The starting design is an 81-residue helical minibinder directed at a DinB-like domain-containing protein from Planctomycetales. Its second, third and fourth helices lie against a largely helical face of the target, with its C-terminal tail alongside.

Target sequence: MSIAAQLLESFQLTEMIVKMYLEDLTDKDLLVRPVEKANHIAWQLGHLITGEHHHFSQLAPGSMPELSANFQEKHAKDKASENDPAAFYLKDEYIKRMNSQRTGTLNLLKSLSDEQLMGPSPDALHYFGKTVGSIFSGEALHWAMHAGQWAIIRRKLGKPPLF

Starting design: SIEEEVEEFLEKFQKLLQDPEVAKAYRKNPYQFMKTLEILLEIIIDKKFPNLSPEQKKALKKVLMEQMGKMVYMAYNYDDF

Computed backbone of the complex, before any changes:
């Protein structure tokens, strides 16, 4: 099995978890915080989408679909405390953008050989992964870390456990 | 000392990242932003540490780029929750 094939399986599992947790949530549910000072799902989705865009744009310039500056600014770190529904997008808009960016990520992954994936990542990305392949696994883990918080939000909303 | 000069540089870099116009530049083109930082860092290392060998300058640049990349991520992208 190639390194790319194994990483694709990790993305498939993480995407399944993400989409299962979001499926029965309303747009309003996206503004619920797991605890008072933690981020709500809408901000977390924009943060994850923006982060994926930034990581793979740095790894391979031109590899990622466009992501507007306005979208990125609305999910910047200093917007994490924002609660106004009008400041965020609807669930379907997040799903659309998440799928768009993931297409860029997976197209890039499929274009890389095992030797390229074992090669060193850019020095500025070593905080996220020291090899090219580990940038991809780090992205899947980053999404899974946030999706884990959504289990808590689902409990607050009275929804049944999914796993 | 080299450690003191590096610490002062990183403190100034941390303050620079707090500037909203710097954040906008990063989001517009993250690749070009990081490439520009790397070029500027090479210039600063040459100017502040002229007596280091080329190998020592390369090693210092690598360590500082790793630290600066982490600082950019923490400033603009990182959140535990």
């Amino acid at each position: 099995m190639s390194i790319a094939a194994q990483l694709l399986e990790s993305f498939q599992l993480t995407e399944m978890i993400v989409k299962m947790y979001l499926e029965d949530l309303t747009d309003k549910d996206l503004l619920v915080r797991p605890v008072e000072k933690a981020n709500h799902i809408a901000w977390q989705l924009g943060h994850l989408i923006t982060g994926e865009h930034h990581h793979f744009s740095q790894l391979a310039p031109g590899s990622m679909p466009e992501l507007s500056a306005n979208f990125q600014e609305k999910h910047a770190k200093d917007k994490a405390s924002e609660n106004d529904p009008a400041a965020f997008y609807l669930k379907d808009e997040y799903i659309k953008r998440m799928n768009s960016q993931r297409t860029g990520t997976l197209n890039l992954l499929k274009s890389l050989s095992d030797e390229q994936l074992m090669g060193p990542s850019p020095d500025a990305l070593h905080y996220f992964g020291k090899t090219v392949g580990s940038i991809f696994s780090g992205e899947a883990l980053h999404w899974a870390m946030h999706a884990g918080q959504w289990a808590i939000i689902r409990r607050k909303l009275g929804k049944p456990p999914l796993f | 000392s080299i450690e003191e000069e590096v610490e002062e540089f990183l403190e100034k870099f941390q303050k620079l990242l707090q500037d909203p116009e710097v954040a906008k530049a990063y989001r517009k083109n993250p690749y070009q932003f990081m490439k520009t930082l790397e070029i500027l860092l090479e210039i600063i290392i040459d100017k502040k540490f002229p007596n280091l060998s080329p190998e020592q300058k390369k090693a210092l640049k690598k360590v500082l780029m790793e630290q600066m990349g982490k600082m950019v991520y923490m400033a603009y992208n990182y959140d535990d929750f």

Every structure and binding outcome described here is a computed prediction, and none has been measured.

The binder's Tyr26 and Pro30 rest against target His54, and its fourth helix runs past target Asp123, His126 and Tyr127. Each mutant is made from, and compared with, the best design so far, called the reference.

K70T+D79E alters binder Lys70, which lies against target Tyr127, and Asp79, a tail residue that hydrogen-bonds to target Asn39 and touches Trp43. All told, this mutant is predicted to bind more weakly. It has no reliable placement on the target, and either substitution could be responsible.

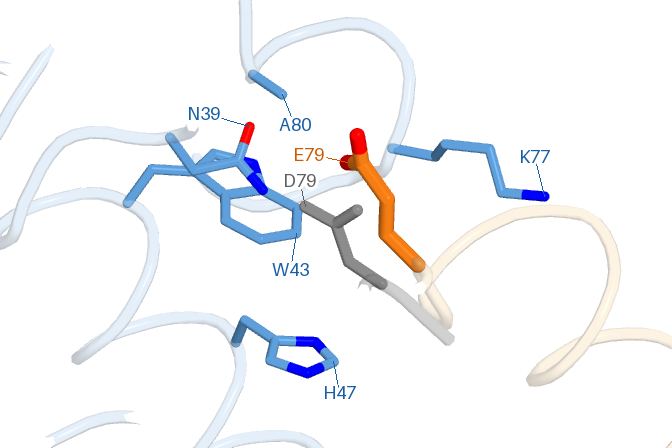
D79E near target Asn39, Trp43 and His47, with the old side chain gray, the new one orange and target residues blue. In every panel, a dashed line is a polar contact in that particular model; the description keeps to bonds found in a majority of the models.

D79P changes the same aspartate alone. With it, predicted binding comes out weaker than for the reference. No dependable pose emerges. Proline removes the side chain's hydrogen-bonding capacity and restricts the backbone, either of which might unsettle the tail.

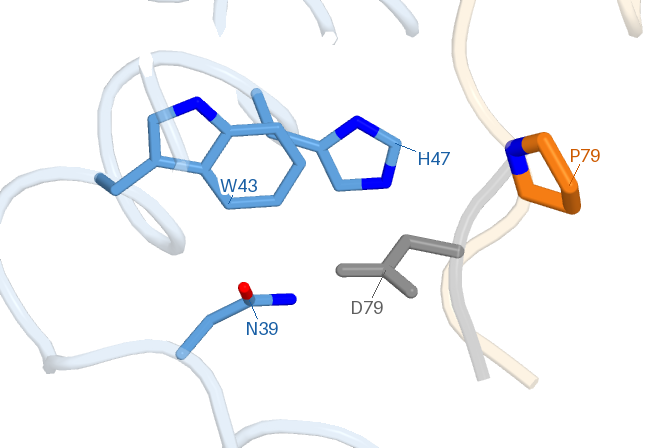
D79P beside target Asn39, Trp43 and His47.

Y73Q replaces a fourth-helix tyrosine that leans on target Tyr127. The mutant's predicted affinity sinks below that of the reference. Its position on the target becomes uncertain, suggesting that a flexible amide is a poor substitute for a ring against this aromatic neighbour.

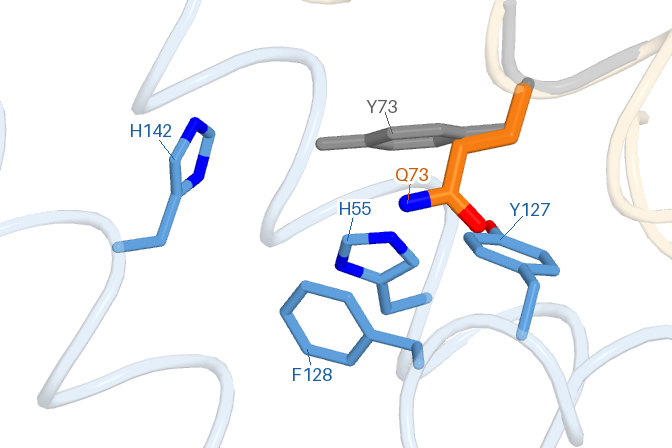
Y73Q overlaid on the earlier pose, near target Tyr127, Phe128 and His142.

N77F replaces a fourth-helix asparagine that hydrogen-bonds to target His54 and, through the backbone, to His47. For predicted binding, the substitution is beneficial, and the mutant becomes the reference. Phe77 settles against target Thr50, Gly51 and His54, while binder Phe81 leaves target Ala38. Glycine has no side chain, so the ring probably fills space over the target helix that asparagine left open.

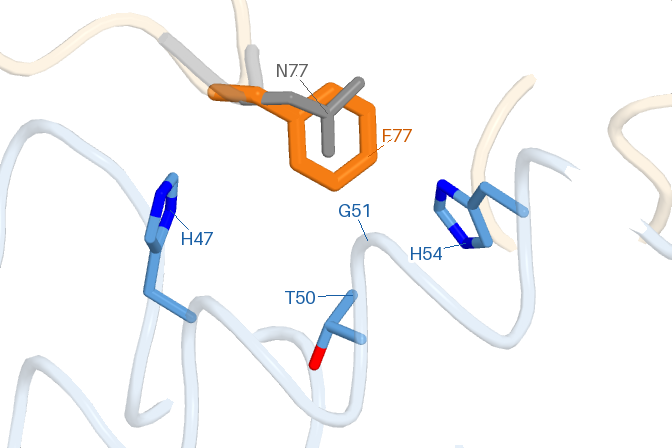
N77F among target His47, Thr50, Gly51 and His54.

A23Q+P30S changes binder Ala23, in the second helix and without a steady contact, and Pro30, in the third helix against target His54. All told, this mutant is predicted to bind far more strongly, and both substitutions are carried forward. Gln23 only grazes target Ala76, whereas Ser30 hydrogen-bonds to His54 and nestles against it and Gln58. A small hydroxyl suits these polar neighbours, making serine the likelier contributor, although neither change is tested alone.

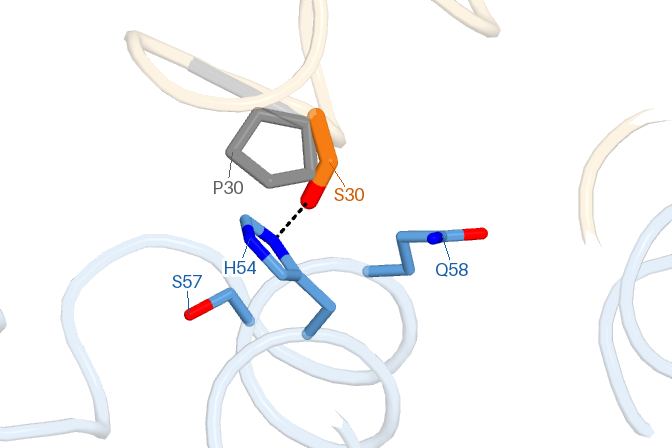
P30S beside target His54, Ser57 and Gln58.

K70I+Y73H exchanges both binder residues that lie against target Tyr127. Modelled binding comes out about equal to that of the reference, which is retained. Both replacements keep the contact. Plausibly isoleucine stands in for lysine's hydrocarbon stem, while histidine still supplies a flat ring.

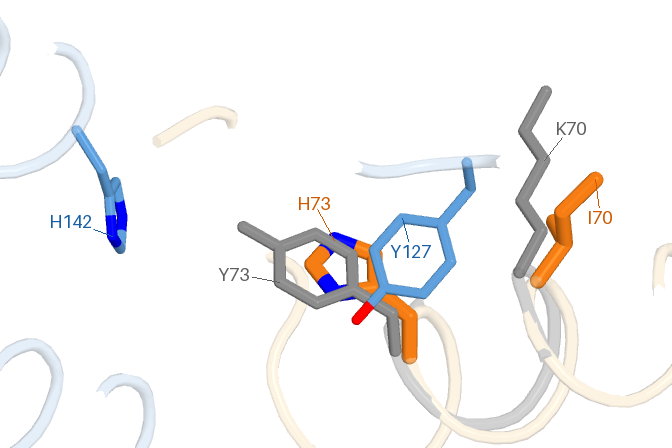
K70I+Y73H near target Tyr127 and His142.

R27E+K70P alters binder Arg27, which now touches target Gln72 and Glu73, along with Lys70 beside target Tyr127. Predicted affinity falls far below that of the reference. The complex has no convincing arrangement. Glutamate could repel target Glu73, and proline could distort the fourth helix, but their effects cannot be separated.

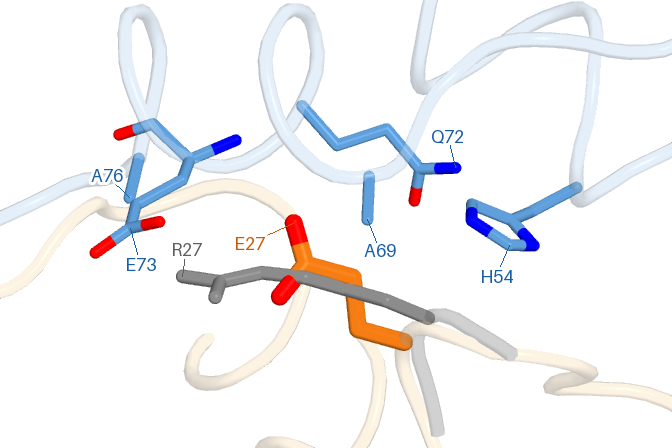
R27E overlaid on the earlier pose, near target Gln72, Glu73 and Ala76.

M65L+M74E replaces two fourth-helix methionines: Met65 brushes target Asp123 and Ala124, and Met74 makes a backbone hydrogen bond with target Lys77. For predicted binding, the pair is strongly detrimental. Leu65 meets Asp123 and Glu74 keeps the backbone bond, while binder Met34 takes over from Ser30 against target Gln58. These modest shifts do not explain so large a loss.

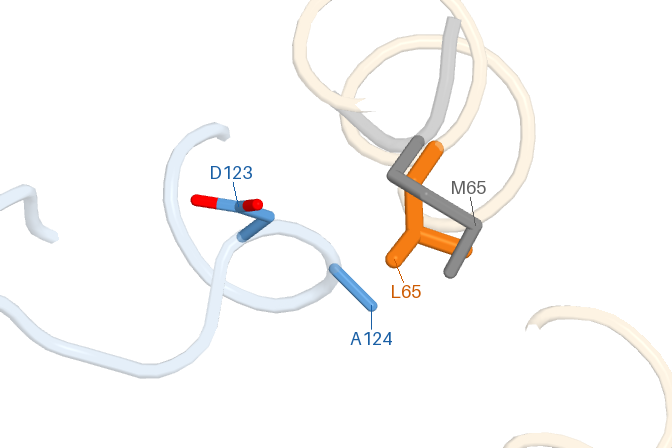
M65L next to target Asp123 and Ala124.

S30N+E66K changes Ser30, the binder's link to target His54 and Gln58, and Glu66, which hydrogen-bonds to target His126 but sits near the like-charged Asp123. All told, the mutant is expected to bind more weakly. Asn30 bonds to the backbone of His54 and loses Gln58, and binder Phe81 parts from target Met145. Lys66 touches both of glutamate's neighbours, but without the hydrogen bond or a new salt bridge. The lost contacts may outweigh any relief of charge repulsion.

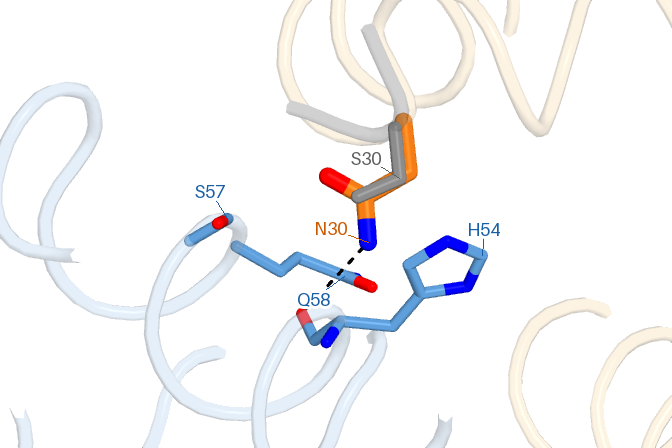
S30N beside target His54, Ser57 and Gln58.

M65R+D79S alters binder Met65, at the edge of target Asp123 and Ala124, and Asp79, now against target Trp43 and His47. With this pair, computed binding comes out much weaker. Arg65 forms a salt bridge with Asp123, and Ser79 bonds to Asn39 and stays by Trp43. Elsewhere, binder Tyr26 loses a hydrogen bond to target Gln58, Ser30 fits less closely against His54, and Arg27 trades Gln72 for Ala76. The new bonds apparently cannot offset this wider disturbance.

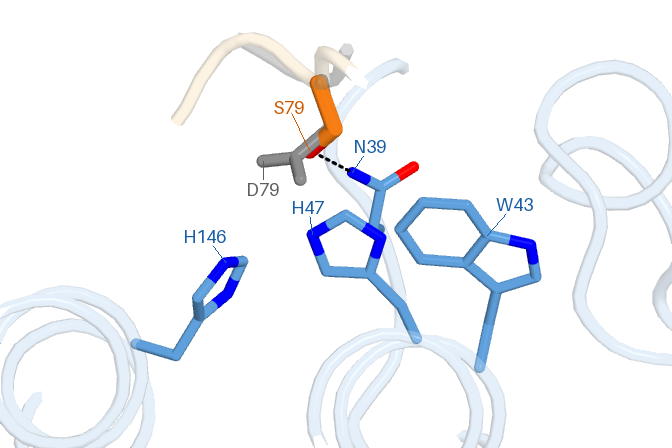
D79S near target Asn39, Trp43 and His47.

D79Q+F81Q places glutamines in the tail, where Asp79 contacts target Trp43 and His47, and Phe81 contacts target Met145. Predicted affinity stays level with the reference, and neither change is kept. Gln79 remains against Trp43, while Gln81 hydrogen-bonds to target Gln149. The aspartate's charge thus seems dispensable, at least in this pairing.

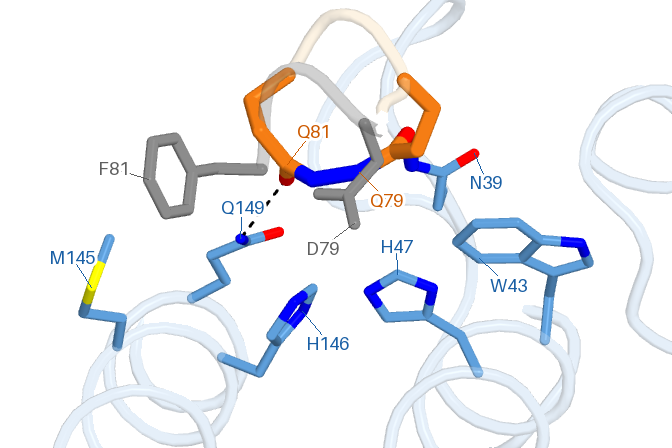
D79Q+F81Q near target Trp43, Met145 and Gln149.

F81L changes only the terminal phenylalanine beside target Met145. For predicted binding, it is neutral, so the reference stands. Leu81 instead lies against target Ala38 and makes a backbone hydrogen bond with Asn39, suggesting that the chain end has alternative resting places.

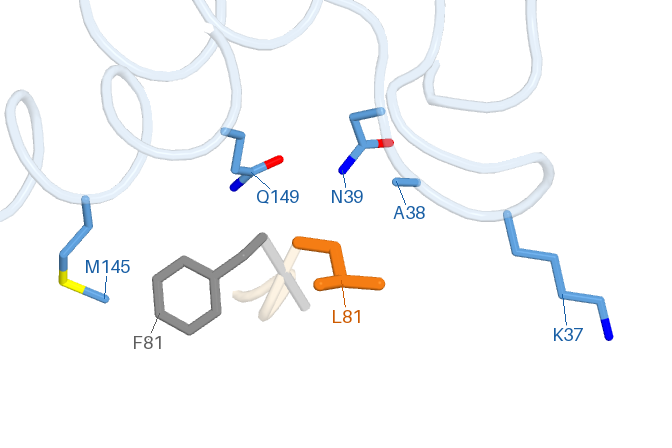
F81L near target Ala38, Asn39 and Met145.

F77Y+D79G adds a hydroxyl to the binder ring covering target Thr50, Gly51 and His54, and removes the Asp79 side chain from target Trp43 and His47. All told, the mutant is predicted to bind more weakly. Tyr77 keeps only a backbone hydrogen bond with His47, and Gly79 scarcely reaches Asn39 and Trp43. The hydroxyl may fit poorly, though a looser tail could equally be responsible.

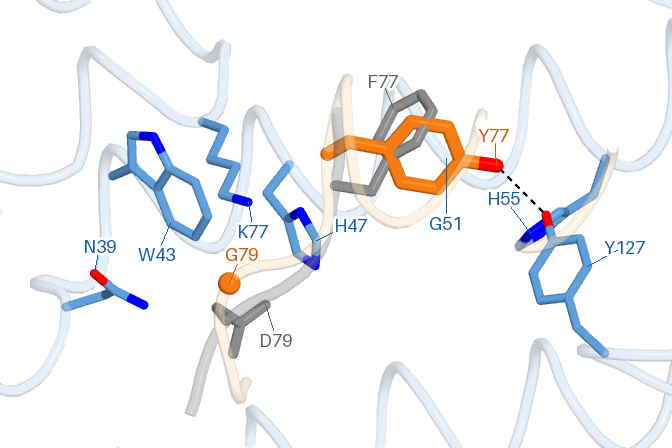
F77Y+D79G near target Trp43, His47 and Gly51.

Y31E+M65V replaces binder Tyr31, set against target Gln58 and Pro61, and Met65, close to target Asp123 and Ala124. Modelled binding comes out far weaker than for the reference. Val65 contacts both its neighbours, but Glu31 retains only Pro61. Binder Ser30 loses His54, and Tyr26 moves its hydrogen bond from Gln58 to His54. The Tyr31 ring may help seat the third helix, although the other mutants lacking Met65 also fare very poorly.

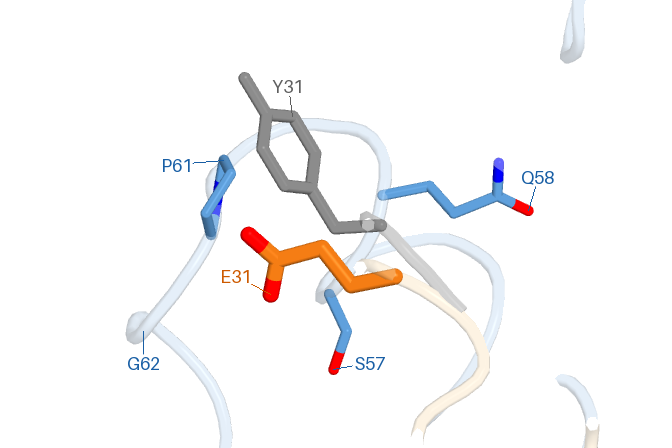
Y31E beside target Gln58 and Pro61.

Y78G+D80V alters two tail residues: Tyr78 skims target Lys77, and Asp80 has no consistent partner. Predicted affinity rises above that of the reference, and this mutant takes its place. Gly78 remains marginal, but Val80 rests on target His47. Binder Phe77 also gains side-on contact with His47, and Met34 reaches target Gln58. Glycine's flexibility may let the nonpolar valine settle against the histidine ring, though the credit belongs to the pair.

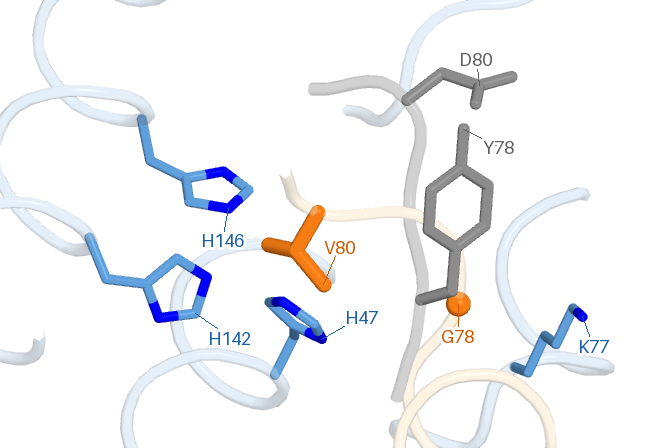
Y78G+D80V near target His47 and Lys77, with the earlier binder overlaid on the new pose.

R27F+I43K changes binder Arg27, against target Gln72 and Glu73, and Ile43, a third-helix residue with no lasting target contact. For predicted binding, the pair is neutral and is not retained. Phe27 keeps both neighbours, adds target His54 and Ala76, and makes a backbone hydrogen bond with Gln72; Lys43 finds no steady partner. Binder Met34 and Phe77 lose their newly gained contacts, perhaps cancelling any advantage.

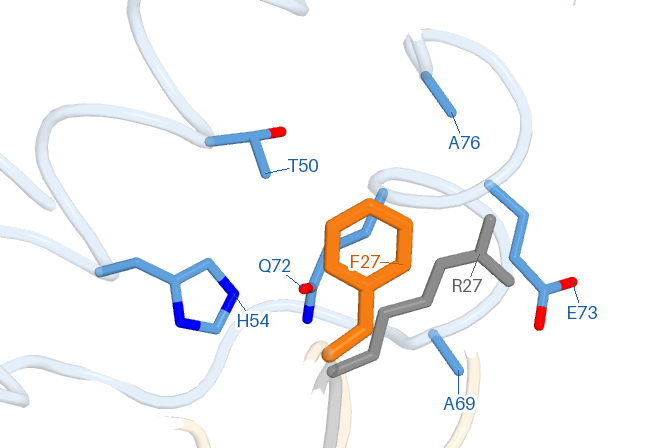
R27F among target His54, Gln72, Glu73 and Ala76.

Y73H+F81H introduces histidines at binder Tyr73, against target Tyr127, and Phe81, now against target Phe128. All told, the mutant is predicted to bind far more weakly. It lacks a trustworthy pose. Histidine at 73 was tolerated alongside Ile70, and position 81 accepted other residues, so the cause may lie in this combination, the altered tail, or His81 itself.

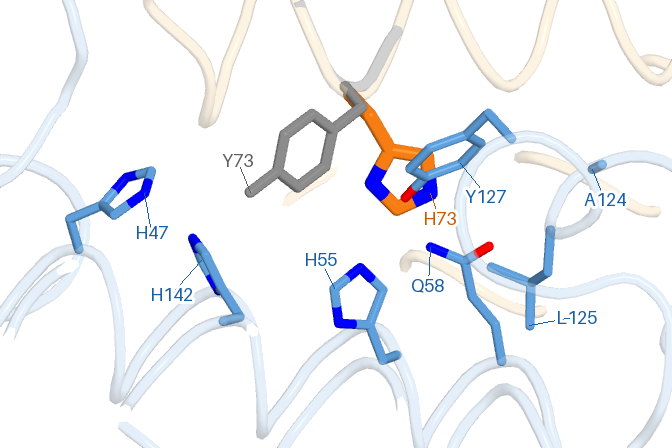
Y73H overlaid on the earlier pose, near target His55, Tyr127 and His142.

The best design overall carries A23Q+P30S+N77F+Y78G+D80V. It has a confidently modelled interface and is predicted to bind far more strongly than the starting design.

Final design: SIEEEVEEFLEKFQKLLQDPEVQKAYRKNSYQFMKTLEILLEIIIDKKFPNLSPEQKKALKKVLMEQMGKMVYMAYFGDVF

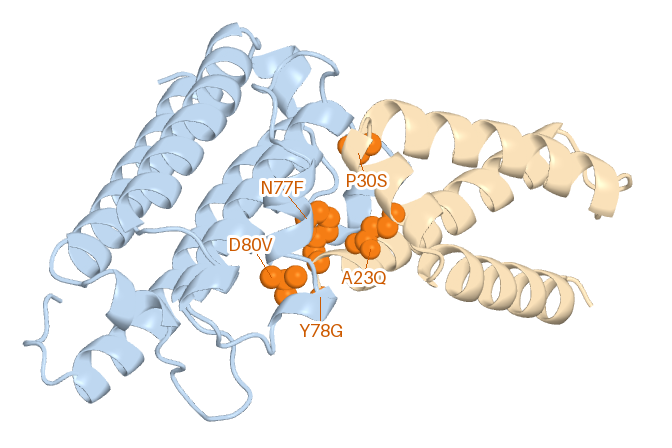
The final complex, with the target pale blue, the binder pale orange and side chains differing from the start shown as orange spheres.

For this target, the predictions favor nonpolar cover over His47, Thr50 and Gly51, supplied by binder Phe77 and by Val80 together with Gly78. Around target His54, Gln58 and Pro61, they favor a small hydrogen-bonding residue at binder position 30, flanked by Tyr26 and Tyr31. Target Tyr127 appears to suit a ring at binder position 73, most safely tyrosine, and hydrocarbon surface at 70. Binder Lys62 and Glu66 provide a salt bridge to target Asp123 and a hydrogen bond to His126, respectively, while positions 27 and 81 allow some variety.

The clearest substitutions to avoid are Y73Q and D79P. Paired changes also argue, less decisively, against proline within the fourth helix, acidic residues at binder positions 27, 31 and 74, and replacing Met65. An added contact or salt bridge offers no predicted gain here when contacts elsewhere give way.